# Reshaping a helical minibinder for the exodeoxyribonuclease 7 small subunit

The target was the small subunit of exodeoxyribonuclease 7 from Candidatus Kryptonia: MAKKNEAEEIENLTFEQALRELQVIVEKLEAGEVSLDEAIEMYERGVKLSKYCMDKLLQAELRIKKIVKDELRGFTLIDFDDLNNKF

The starting binder was a 93-residue minibinder: MSLSEFGEFLAELGEALGELIEEELEGADEDTDIEEAILLIQAILIFRRLLRQFQAIFSSEGRPYSFEAVEDLLEELFRIIRRLRRRRRRRRR

Folding the sequences together gives this model.
């Protein structure tokens, strides 16, 4: 089922849309009103959506950490040299 | 707590977190609040831990996680998001 060029490919979803689809998948699986084949497809899609969301969060984390690091670098580079002299 | 409730909390908190992230990245060159950025990183890390617990549900094992731990993480995430929203409201005043 991966990469059938469907309009709803995971890579085109926003983070929020992917989470909403995960919510719907879990609701349907918990209700138990799906066939075995449908359940398997939903499990597979759930794994892909979860991975996508984690990757999105990782990219956001790295960008924010870089912003913080750049702000602190302007402040701490001089302090680091002084600390290296232990004074 | 049921799986559906966990999914609903993730969707709701994820929307709030996504909004906070977008605002932070769009406004990075105006007035970066280092403390807010650190809190946001903490919220992201907690949400990723929640997602790993959620992803385990889709494994063949079925019950690899504890709802007790999930509830603690959800509560911590909610507190951080509330704090971030309060700080941003004060800065806009």
């Amino acid at each position: 089922m991966a990469k059938k060029n469907e309009a709803e490919e995971i890579e085109n979803l926003t983070f929020e849309q992917a989470l909403r689809e995960l919510q719907v998948i879990v609701e349907k699986l918990e209700a138990g009103e799906v066939s075995l084949d449908e359940a398997i497809e939903m499990y597979e899609r759930g794994v892909k959506l979860s991975k996508y969301c984690m990757d999105k969060l990782l990219q956001a984390e790295l960008r924010i950490k870089k912003i913080v690091k750049d702000e602190l670098r302007g402040f701490t580079l001089i302090d680091f040299d002084d600390l290296n002299n232990k004074f | 707590m049921s799986l559906s409730e966990f999914g609903e909390f993730l969707a709701e908190l994820g929307e709030a977190l996504g909004e906070l992230i977008e605002e932070e990245l769009e406004g990075a060159d105006e007035d970066t609040d280092i403390e807010e950025a650190i809190l946001l990183i903490q919220a992201i890390l907690i949400f990723r831990r929640l997602l790993r617990q959620f992803q385990a549900i889709f494994s063949s094992e079925g019950r690899p996680y504890s709802f007790e731990a999930v509830e603690d993480l959800l509560e911590e995430l909610f507190r951080i998001i509330r704090r971030l929203r309060r700080r941003r409201r004060r800065r806009r005043r």

The site lay on the target's helices. One stretch ran from Phe15 to Glu30 and offered Leu19, Leu22 and Val26 among charged and polar neighbors. Another ran from Tyr43 to Leu72 and mixed nonpolar residues such as Leu57, Ile64 and Ile67 with charged ones such as Glu61, Arg63 and Glu71. The binder met this surface with two helices, called helix 1 and helix 2, and the loop between them.

The structures here were modeled, and every statement about binding is a prediction drawn from those models, not a measurement. Each design below was compared with the baseline, meaning the best design up to that point.

## 1. Arg52Phe

Where Arg52Phe was made, this binder's predicted affinity was preserved, and the baseline stayed as it was. Binder Arg52, on helix 2, had packed against target Met54. Phe52 only grazed that residue. Elsewhere, binder Ile34 exchanged target Val68 for Leu72, and Ala11 lost Gln23. Since losing the Met54 packing cost nothing visible, this arginine probably contributed little.

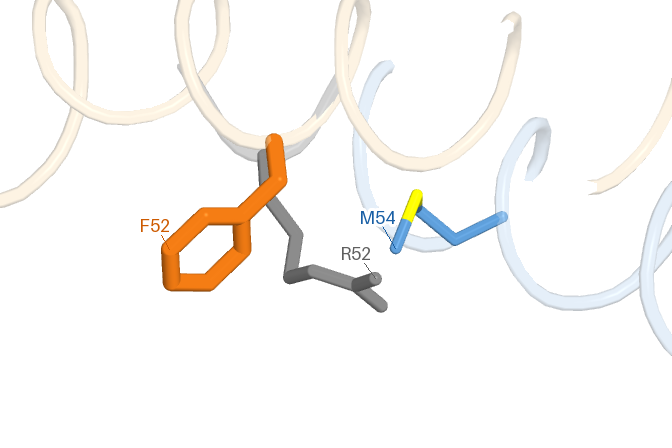
Close-up of Arg52Phe, with the old side chain in gray, the new one in orange and target residue Met54 in blue. Here and below, any dashes link polar atoms that lie close in one sampled model; the discussion ignores those that don't recur across predictions.

## 2. Ala11Gln/Glu24Asp/Ile41Leu

With Ala11Gln/Glu24Asp/Ile41Leu, the binder likely ranked below the baseline, which was kept. On helix 1, Ala11 had packed on target Leu19, Arg20 and Gln23, while Gln11 kept only Arg20. Glu24 had made slight contact with Ile64, and Asp24 made none that was steady. On helix 2, Leu41 held Ile64 and Lys65 and added Glu61. A longer, polar side chain beside Leu19 may have hurt, but the three replacements were not separated.

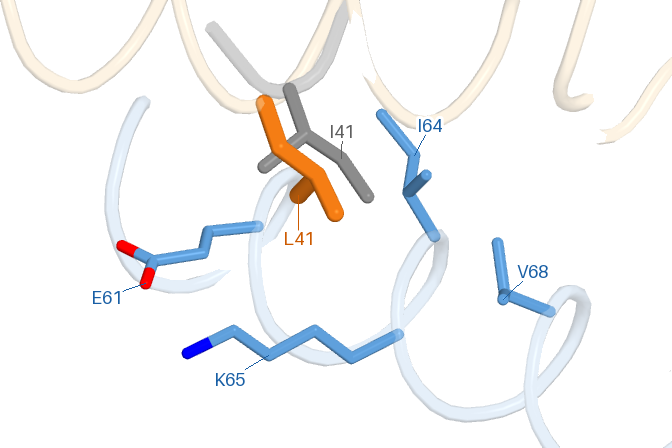
Close-up of Ile41Leu, with target residues Glu61, Ile64, Lys65 and Val68.

## 3. Ser4Tyr/Ala28Trp/Leu40Val

It seemed that the Ser4Tyr/Ala28Trp/Leu40Val variant would bind the target far less strongly than the baseline, so none of it was carried forward. In the baseline, Ser4 on helix 1 hydrogen-bonded to target Glu30 through both its backbone and its side chain. Ala28, in the loop, packed on Ile67, and Leu40, on helix 2, packed on Ile64. The variant's pose was too uncertain to show new contacts. Tyrosine and tryptophan are much bulkier than the residues they replaced, which may have been a problem, though the blame cannot be divided.

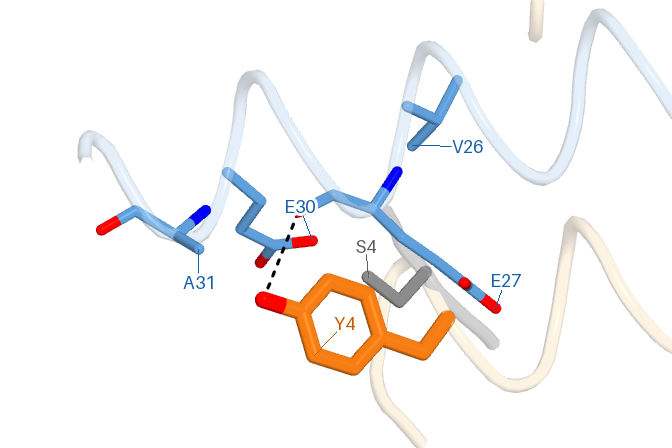
Close-up of Ser4Tyr, with target residues Val26, Glu27, Glu30 and Ala31.

## 4. Arg52Ser

Arg52Ser left the binder an equally good binder, by prediction, and the baseline did not change. This design returned to the helix 2 position beside target Met54. Small, polar Ser52 made only slight contact there, much as Phe52 had. Two very different side chains thus gave the same result, which suggests that the position tolerates variety.

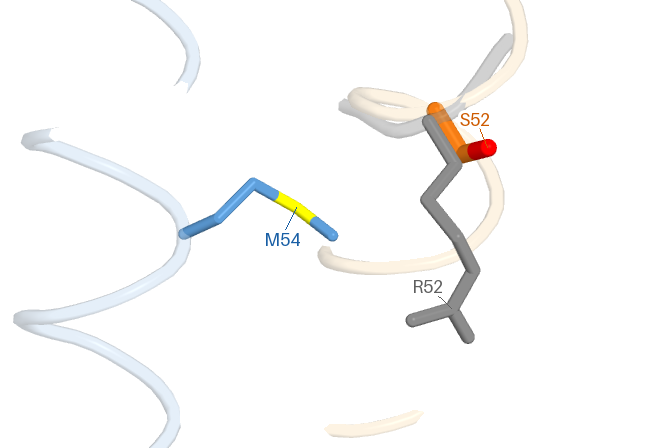
Close-up of Arg52Ser, with target residue Met54.

## 5. Leu3Phe

Where Leu3Phe was made, this binder's predicted affinity climbed, and Phe3 joined the baseline. Leu3, near the start of helix 1, had packed on target Val26, while its backbone hydrogen-bonded to Glu30. Phe3 kept the backbone bond, but its packing on Val26 was no longer registered. Farther away, Ile34 moved from Val68 to Leu72. The replacement was made alone, so the gain belongs to it, yet these contacts do not explain it.

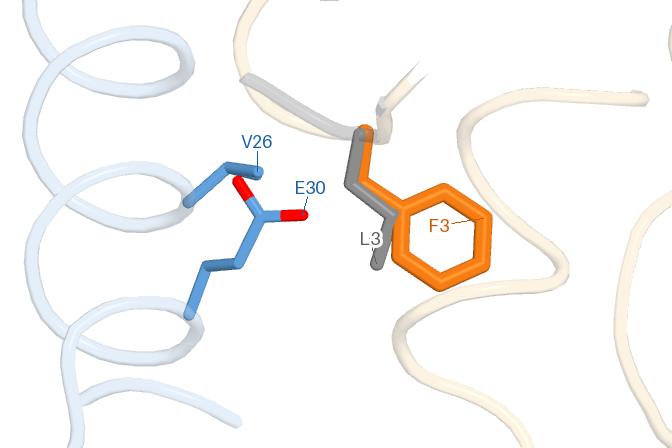
Close-up of Leu3Phe, with target residues Val26 and Glu30.

## 6. Ala11Pro/Ile34Leu/Ser60Thr

With Ala11Pro/Ile34Leu/Ser60Thr, the binder likely ranked far below the baseline, which was retained. On helix 1, Pro11 packed on target Leu19, Arg20 and Gln23, which Ala11 had only brushed. On helix 2, Leu34 kept Glu71 and Leu72 and added Val68, while residue 60 touched Tyr43 lightly either way. These contacts do not account for so large a drop. Proline often disturbs helices, so Pro11 is one suspect, but it was not tested alone.

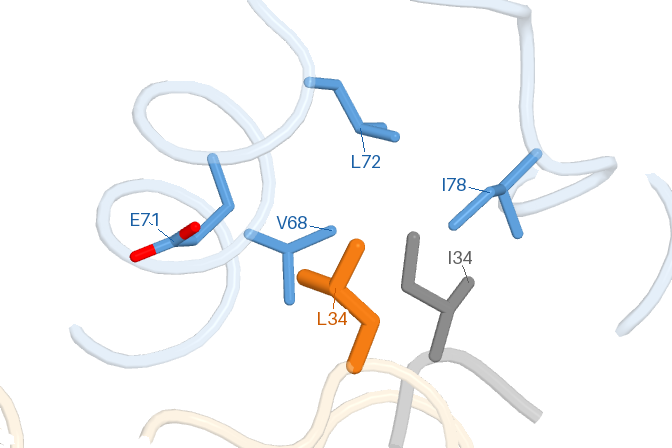
Close-up of Ile34Leu, with target residues Val68, Glu71, Leu72 and Ile78.

## 7. Thr32Tyr/Leu40Trp/Arg48Phe

It seemed that the Thr32Tyr/Leu40Trp/Arg48Phe variant would bind the target far less strongly than the baseline, and it was set aside. Thr32, in the loop, had packed on target Glu71, and Leu40, on helix 2, on Ile64. Arg48, also on helix 2, packed on Met54, Leu57 and Leu58 and formed a salt bridge with Glu61. No dependable pose emerged for the variant. Phenylalanine carries no charge to pair with Glu61, a plausible part of the loss among three simultaneous changes.

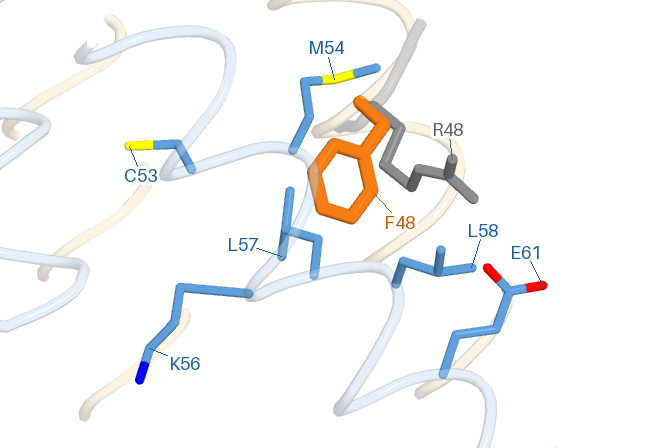
Close-up of Arg48Phe, laid onto the earlier design's pose, with target residues Cys53, Met54, Lys56, Leu57, Leu58 and Glu61.

## 8. Glu24Ile/Arg48Tyr/Arg52Ile

Glu24Ile/Arg48Tyr/Arg52Ile left the binder a far weaker binder, by prediction, and the baseline stood. Glu24 on helix 1 had only skimmed target Ile64. On helix 2, Arg52 packed on Met54, and Arg48 combined nonpolar packing with its salt bridge to Glu61. The new contacts could not be read with confidence. Tyrosine, like phenylalanine, cannot replace arginine's positive charge, which may have mattered here, although the combination leaves that unproven.

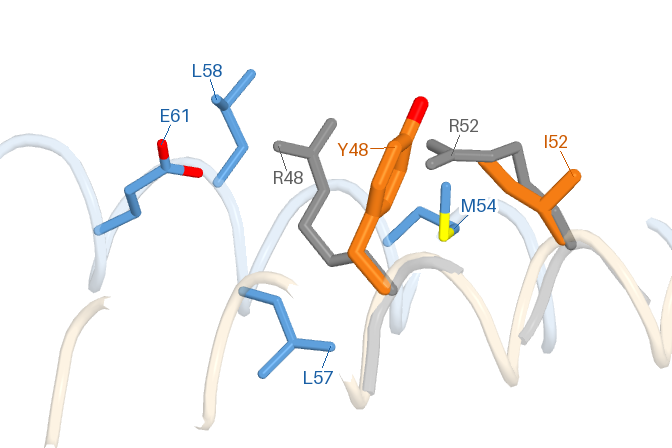
Close-up of Arg48Tyr and Arg52Ile, laid onto the earlier design's pose, with target residues Met54, Leu57, Leu58 and Glu61.

## 9. Ile21Gln

Where Ile21Gln was made, this binder's predicted affinity slipped sharply, and Ile21 stayed in the baseline. This helix 1 residue had packed on target Ala60. The model did not place the Gln21 variant reliably, so its contacts remain unknown. Glutamine is polar where isoleucine was nonpolar, a likely mismatch beside Ala60. As the only replacement made, it accounts for the whole predicted loss.

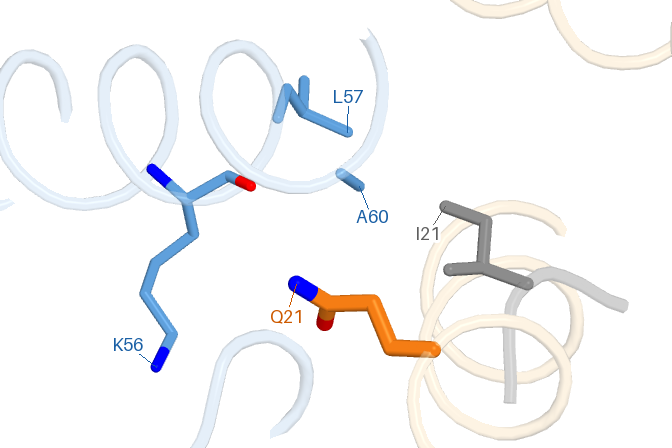
Close-up of Ile21Gln, laid onto the earlier design's pose, with target residues Lys56, Leu57 and Ala60.

## 10. Glu8Ala/Arg48Ile/Ile57Phe

With Glu8Ala/Arg48Ile/Ile57Phe, the binder likely ranked far below the baseline, which was left alone. Glu8 on helix 1 had touched target Gln23 lightly, and Ile57 on helix 2 had done the same with Tyr43. Arg48 had the fuller role, packing on Met54, Leu57 and Leu58 and pairing with Glu61. Again the variant lacked a trustworthy pose. Isoleucine can offer nonpolar packing but no charge for Glu61, so its arrival may have contributed.

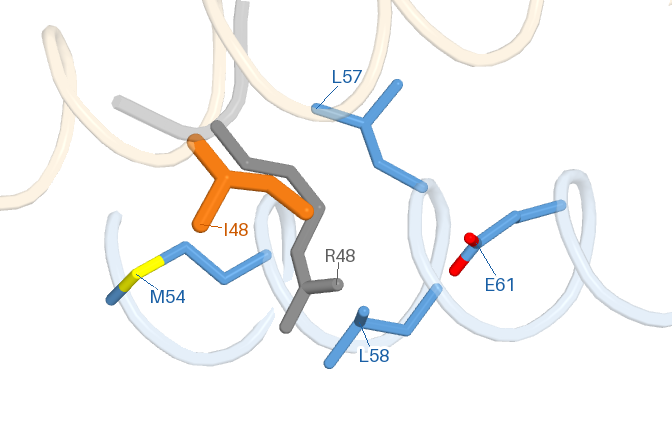
Close-up of Arg48Ile, with target residues Met54, Leu57, Leu58 and Glu61.

## 11. Glu8Arg/Leu45His/Phe58Leu

It seemed that the Glu8Arg/Leu45His/Phe58Leu variant would bind the target more strongly than the baseline, and all three replacements were carried forward. On helix 1, Arg8 still only brushed target Gln23. On helix 2, Leu45 had packed on Glu61, and His45 kept that packing while adding a hydrogen bond. Phe58 had reached Leu22, Ile25, Val26, Tyr43, Gly46 and Val47, with a backbone hydrogen bond to Tyr43. Leu58 kept only Tyr43, Gly46 and Val47. Phe3 now packed on Val26. Polar histidine may suit Glu61 better than leucine, but the gain belongs to the set.

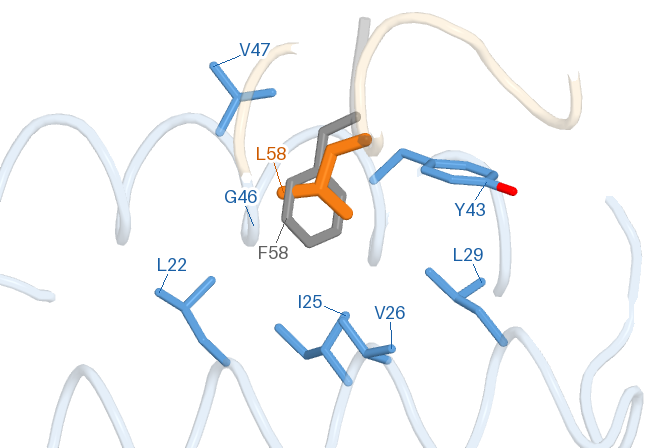
Close-up of Phe58Leu, with target residues Leu22, Ile25, Val26, Leu29, Tyr43, Gly46 and Val47.

## 12. Gln55Leu

Gln55Leu left the binder an equally good binder, by prediction, and Gln55 remained in the baseline. On helix 2, Gln55 had packed on target Val47. Leu55 kept that contact and added Ser50 and Lys51, while the backbone hydrogen bond from binder Leu51 to Ser50 disappeared. The added packing brought no visible benefit, perhaps because a nonpolar side chain gains little beside polar Ser50 and Lys51.

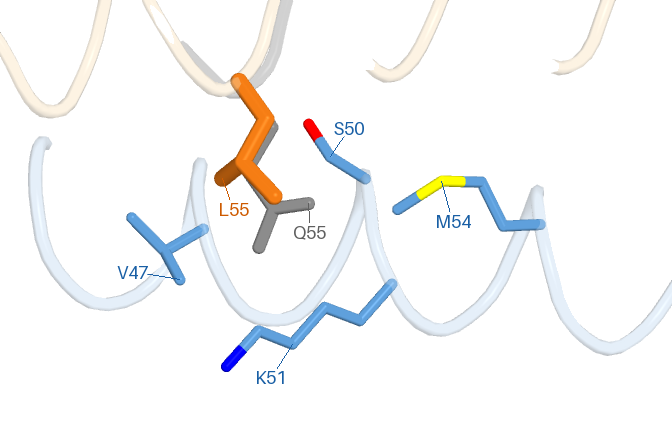
Close-up of Gln55Leu, with target residues Val47, Ser50, Lys51 and Met54.

## 13. Thr32Val/Ile46Val/Gln55Ala

Where Thr32Val/Ile46Val/Gln55Ala was made, this binder's predicted affinity climbed, and all three replacements entered the baseline. In the loop, Thr32 had lightly touched target Ile67 and Glu71, while Val32 packed on both. Residue 46 on helix 2 had no steady target contact before or after. Ala55 made only slight contact with Val47 and Ser50. Nonpolar valine may suit Ile67 better than threonine, though the three changes were not tested apart.

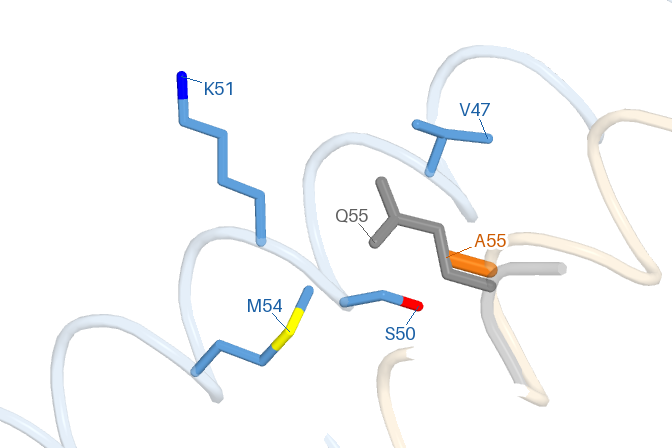
Close-up of Gln55Ala, with target residues Val47, Ser50, Lys51 and Met54.

## 14. Leu10Met/Phe54Tyr/Ala55Ser

With Leu10Met/Phe54Tyr/Ala55Ser, the binder likely ranked alongside the baseline, which was unchanged. Residue 10 on helix 1 brushed target Leu19 in both forms. On helix 2, Tyr54 kept Phe54's packing on Leu22 and Val26, and Ser55 added a faint touch on Lys51 to those on Val47 and Ser50. Tyrosine preserved the aromatic ring, which may be why that packing survived.

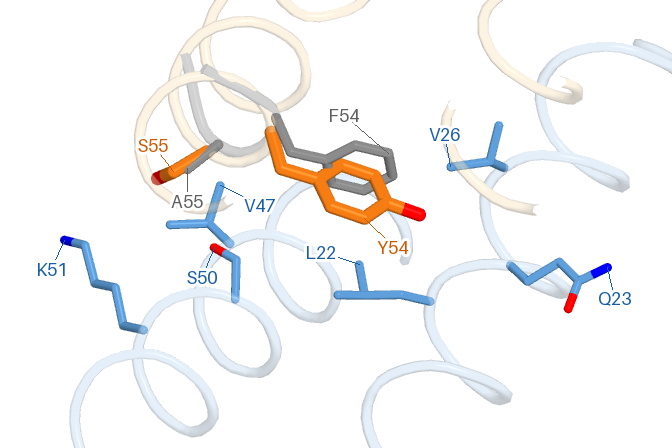
Close-up of Phe54Tyr and Ala55Ser, with target residues Leu22, Gln23, Val26, Val47, Ser50 and Lys51.

## 15. Glu15Ile

It seemed that the Glu15Ile variant would bind the target about as strongly as the baseline, so Glu15 was kept. On helix 1, Glu15 packed on target Glu16. The salt bridge it had made with Arg20 in the starting model was no longer present in the baseline. Ile15 packed on both Glu16 and Arg20. Removing a negative charge beside Glu16 may have offset the loss of a possible partner for Arg20.

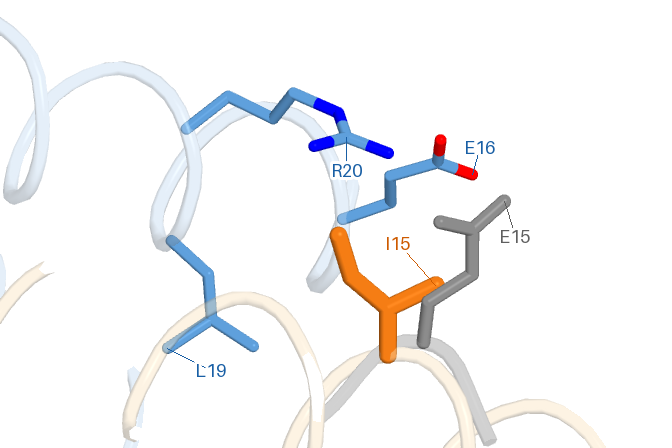
Close-up of Glu15Ile, with target residues Glu16, Leu19 and Arg20.

## 16. Gly14Glu/Ile21Ala/Ile44Ala

Gly14Glu/Ile21Ala/Ile44Ala left the binder a far weaker binder, by prediction, and the baseline held. On helix 1, Gly14 had lightly touched target Phe15, Glu16 and Leu19, and Ile21 had packed on Ala60. On helix 2, Ile44 had packed on Leu57 and Glu61. The variant's contacts could not be modeled confidently. Alanine is smaller than isoleucine, so lost nonpolar packing is a reasonable suspect, with Glu14 not excluded.

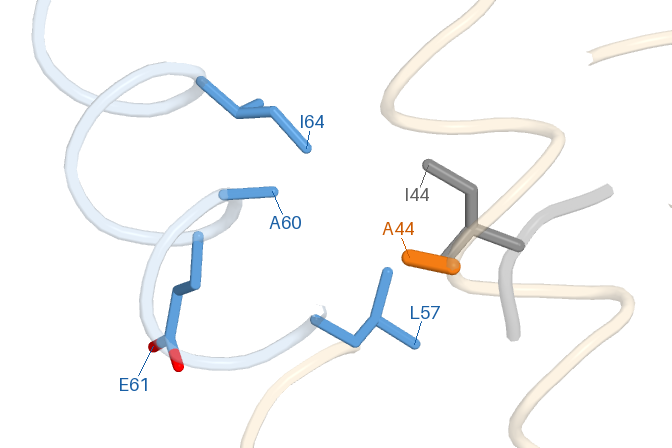
Close-up of Ile44Ala, with target residues Leu57, Ala60, Glu61 and Ile64.

## 17. Glu15Asp/Phe47Val/Arg48Gln

Where Glu15Asp/Phe47Val/Arg48Gln was made, this binder's predicted affinity fell sharply, and the baseline was kept. Glu15 on helix 1 had packed on target Glu16. On helix 2, Phe47 packed on Phe15, Leu19 and Leu57, while the side chain of Arg48 hydrogen-bonded to the backbone of Met54 and packed on Leu57. The model gave no secure view of the replacements. Valine is smaller than phenylalanine and lacks its ring, which may have weakened the packing, but the effects were not separated.

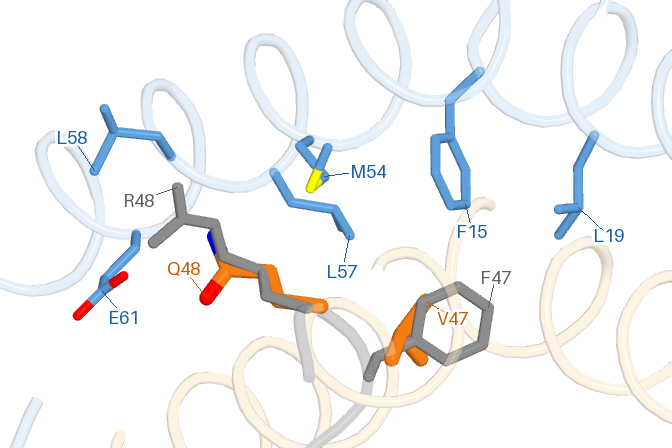
Close-up of Phe47Val and Arg48Gln, with target residues Phe15, Leu19, Met54, Leu57, Leu58 and Glu61.

## The final design

The best design overall was the one that brought in Thr32Val/Ile46Val/Gln55Ala: MSFSEFGRFLAELGEALGELIEEELEGADEDVDIEEAILLIQAIHVFRRLLRQFAAILSSEGRPYSFEAVEDLLEELFRIIRRLRRRRRRRRR

It also carried Leu3Phe and Glu8Arg/Leu45His/Phe58Leu. It was predicted to bind far more strongly than the starting design, and its interface was modeled with confidence.

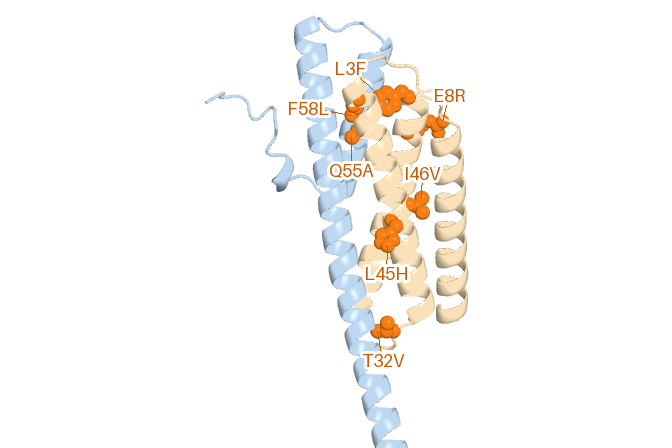
The whole final complex, with the target in pale blue, the binder in pale orange and the side chains that differ from the start as orange spheres.

## What this target wants from a binder

The predictions favor a nonpolar core on both binder helices. Position 21 has the clearest support: isoleucine packed on target Ala60, and glutamine alone brought a large predicted loss. Ile44 and Phe47 packed around Leu57, and designs that shrank them fared far worse, though always alongside other changes. Leu40, beside Ile64, carries the same caution.

Position 3 favored phenylalanine over leucine, the one gain traced to a single replacement. At position 32, valine is a promising fit for Ile67, but its gain was shared.

Near target Glu61, the predictions favor keeping Arg48. Phenylalanine, tyrosine, isoleucine and glutamine there all appeared in much weaker designs, never alone. His45, which hydrogen-bonded to Glu61, came with a successful set, as did Leu58.

Positions 52 and 55 look forgiving. Phenylalanine and serine matched arginine at 52, and leucine matched glutamine at 55. Glu15 could become isoleucine without visible cost.

The advice, then, is to keep the nonpolar core filled, keep positive charge at position 48, and avoid polar replacements at position 21. Proline or glutamine at position 11, and large aromatics at positions 28 and 40, deserve caution, since they appeared only in weaker combinations. More contacts did not reliably mean stronger predicted binding.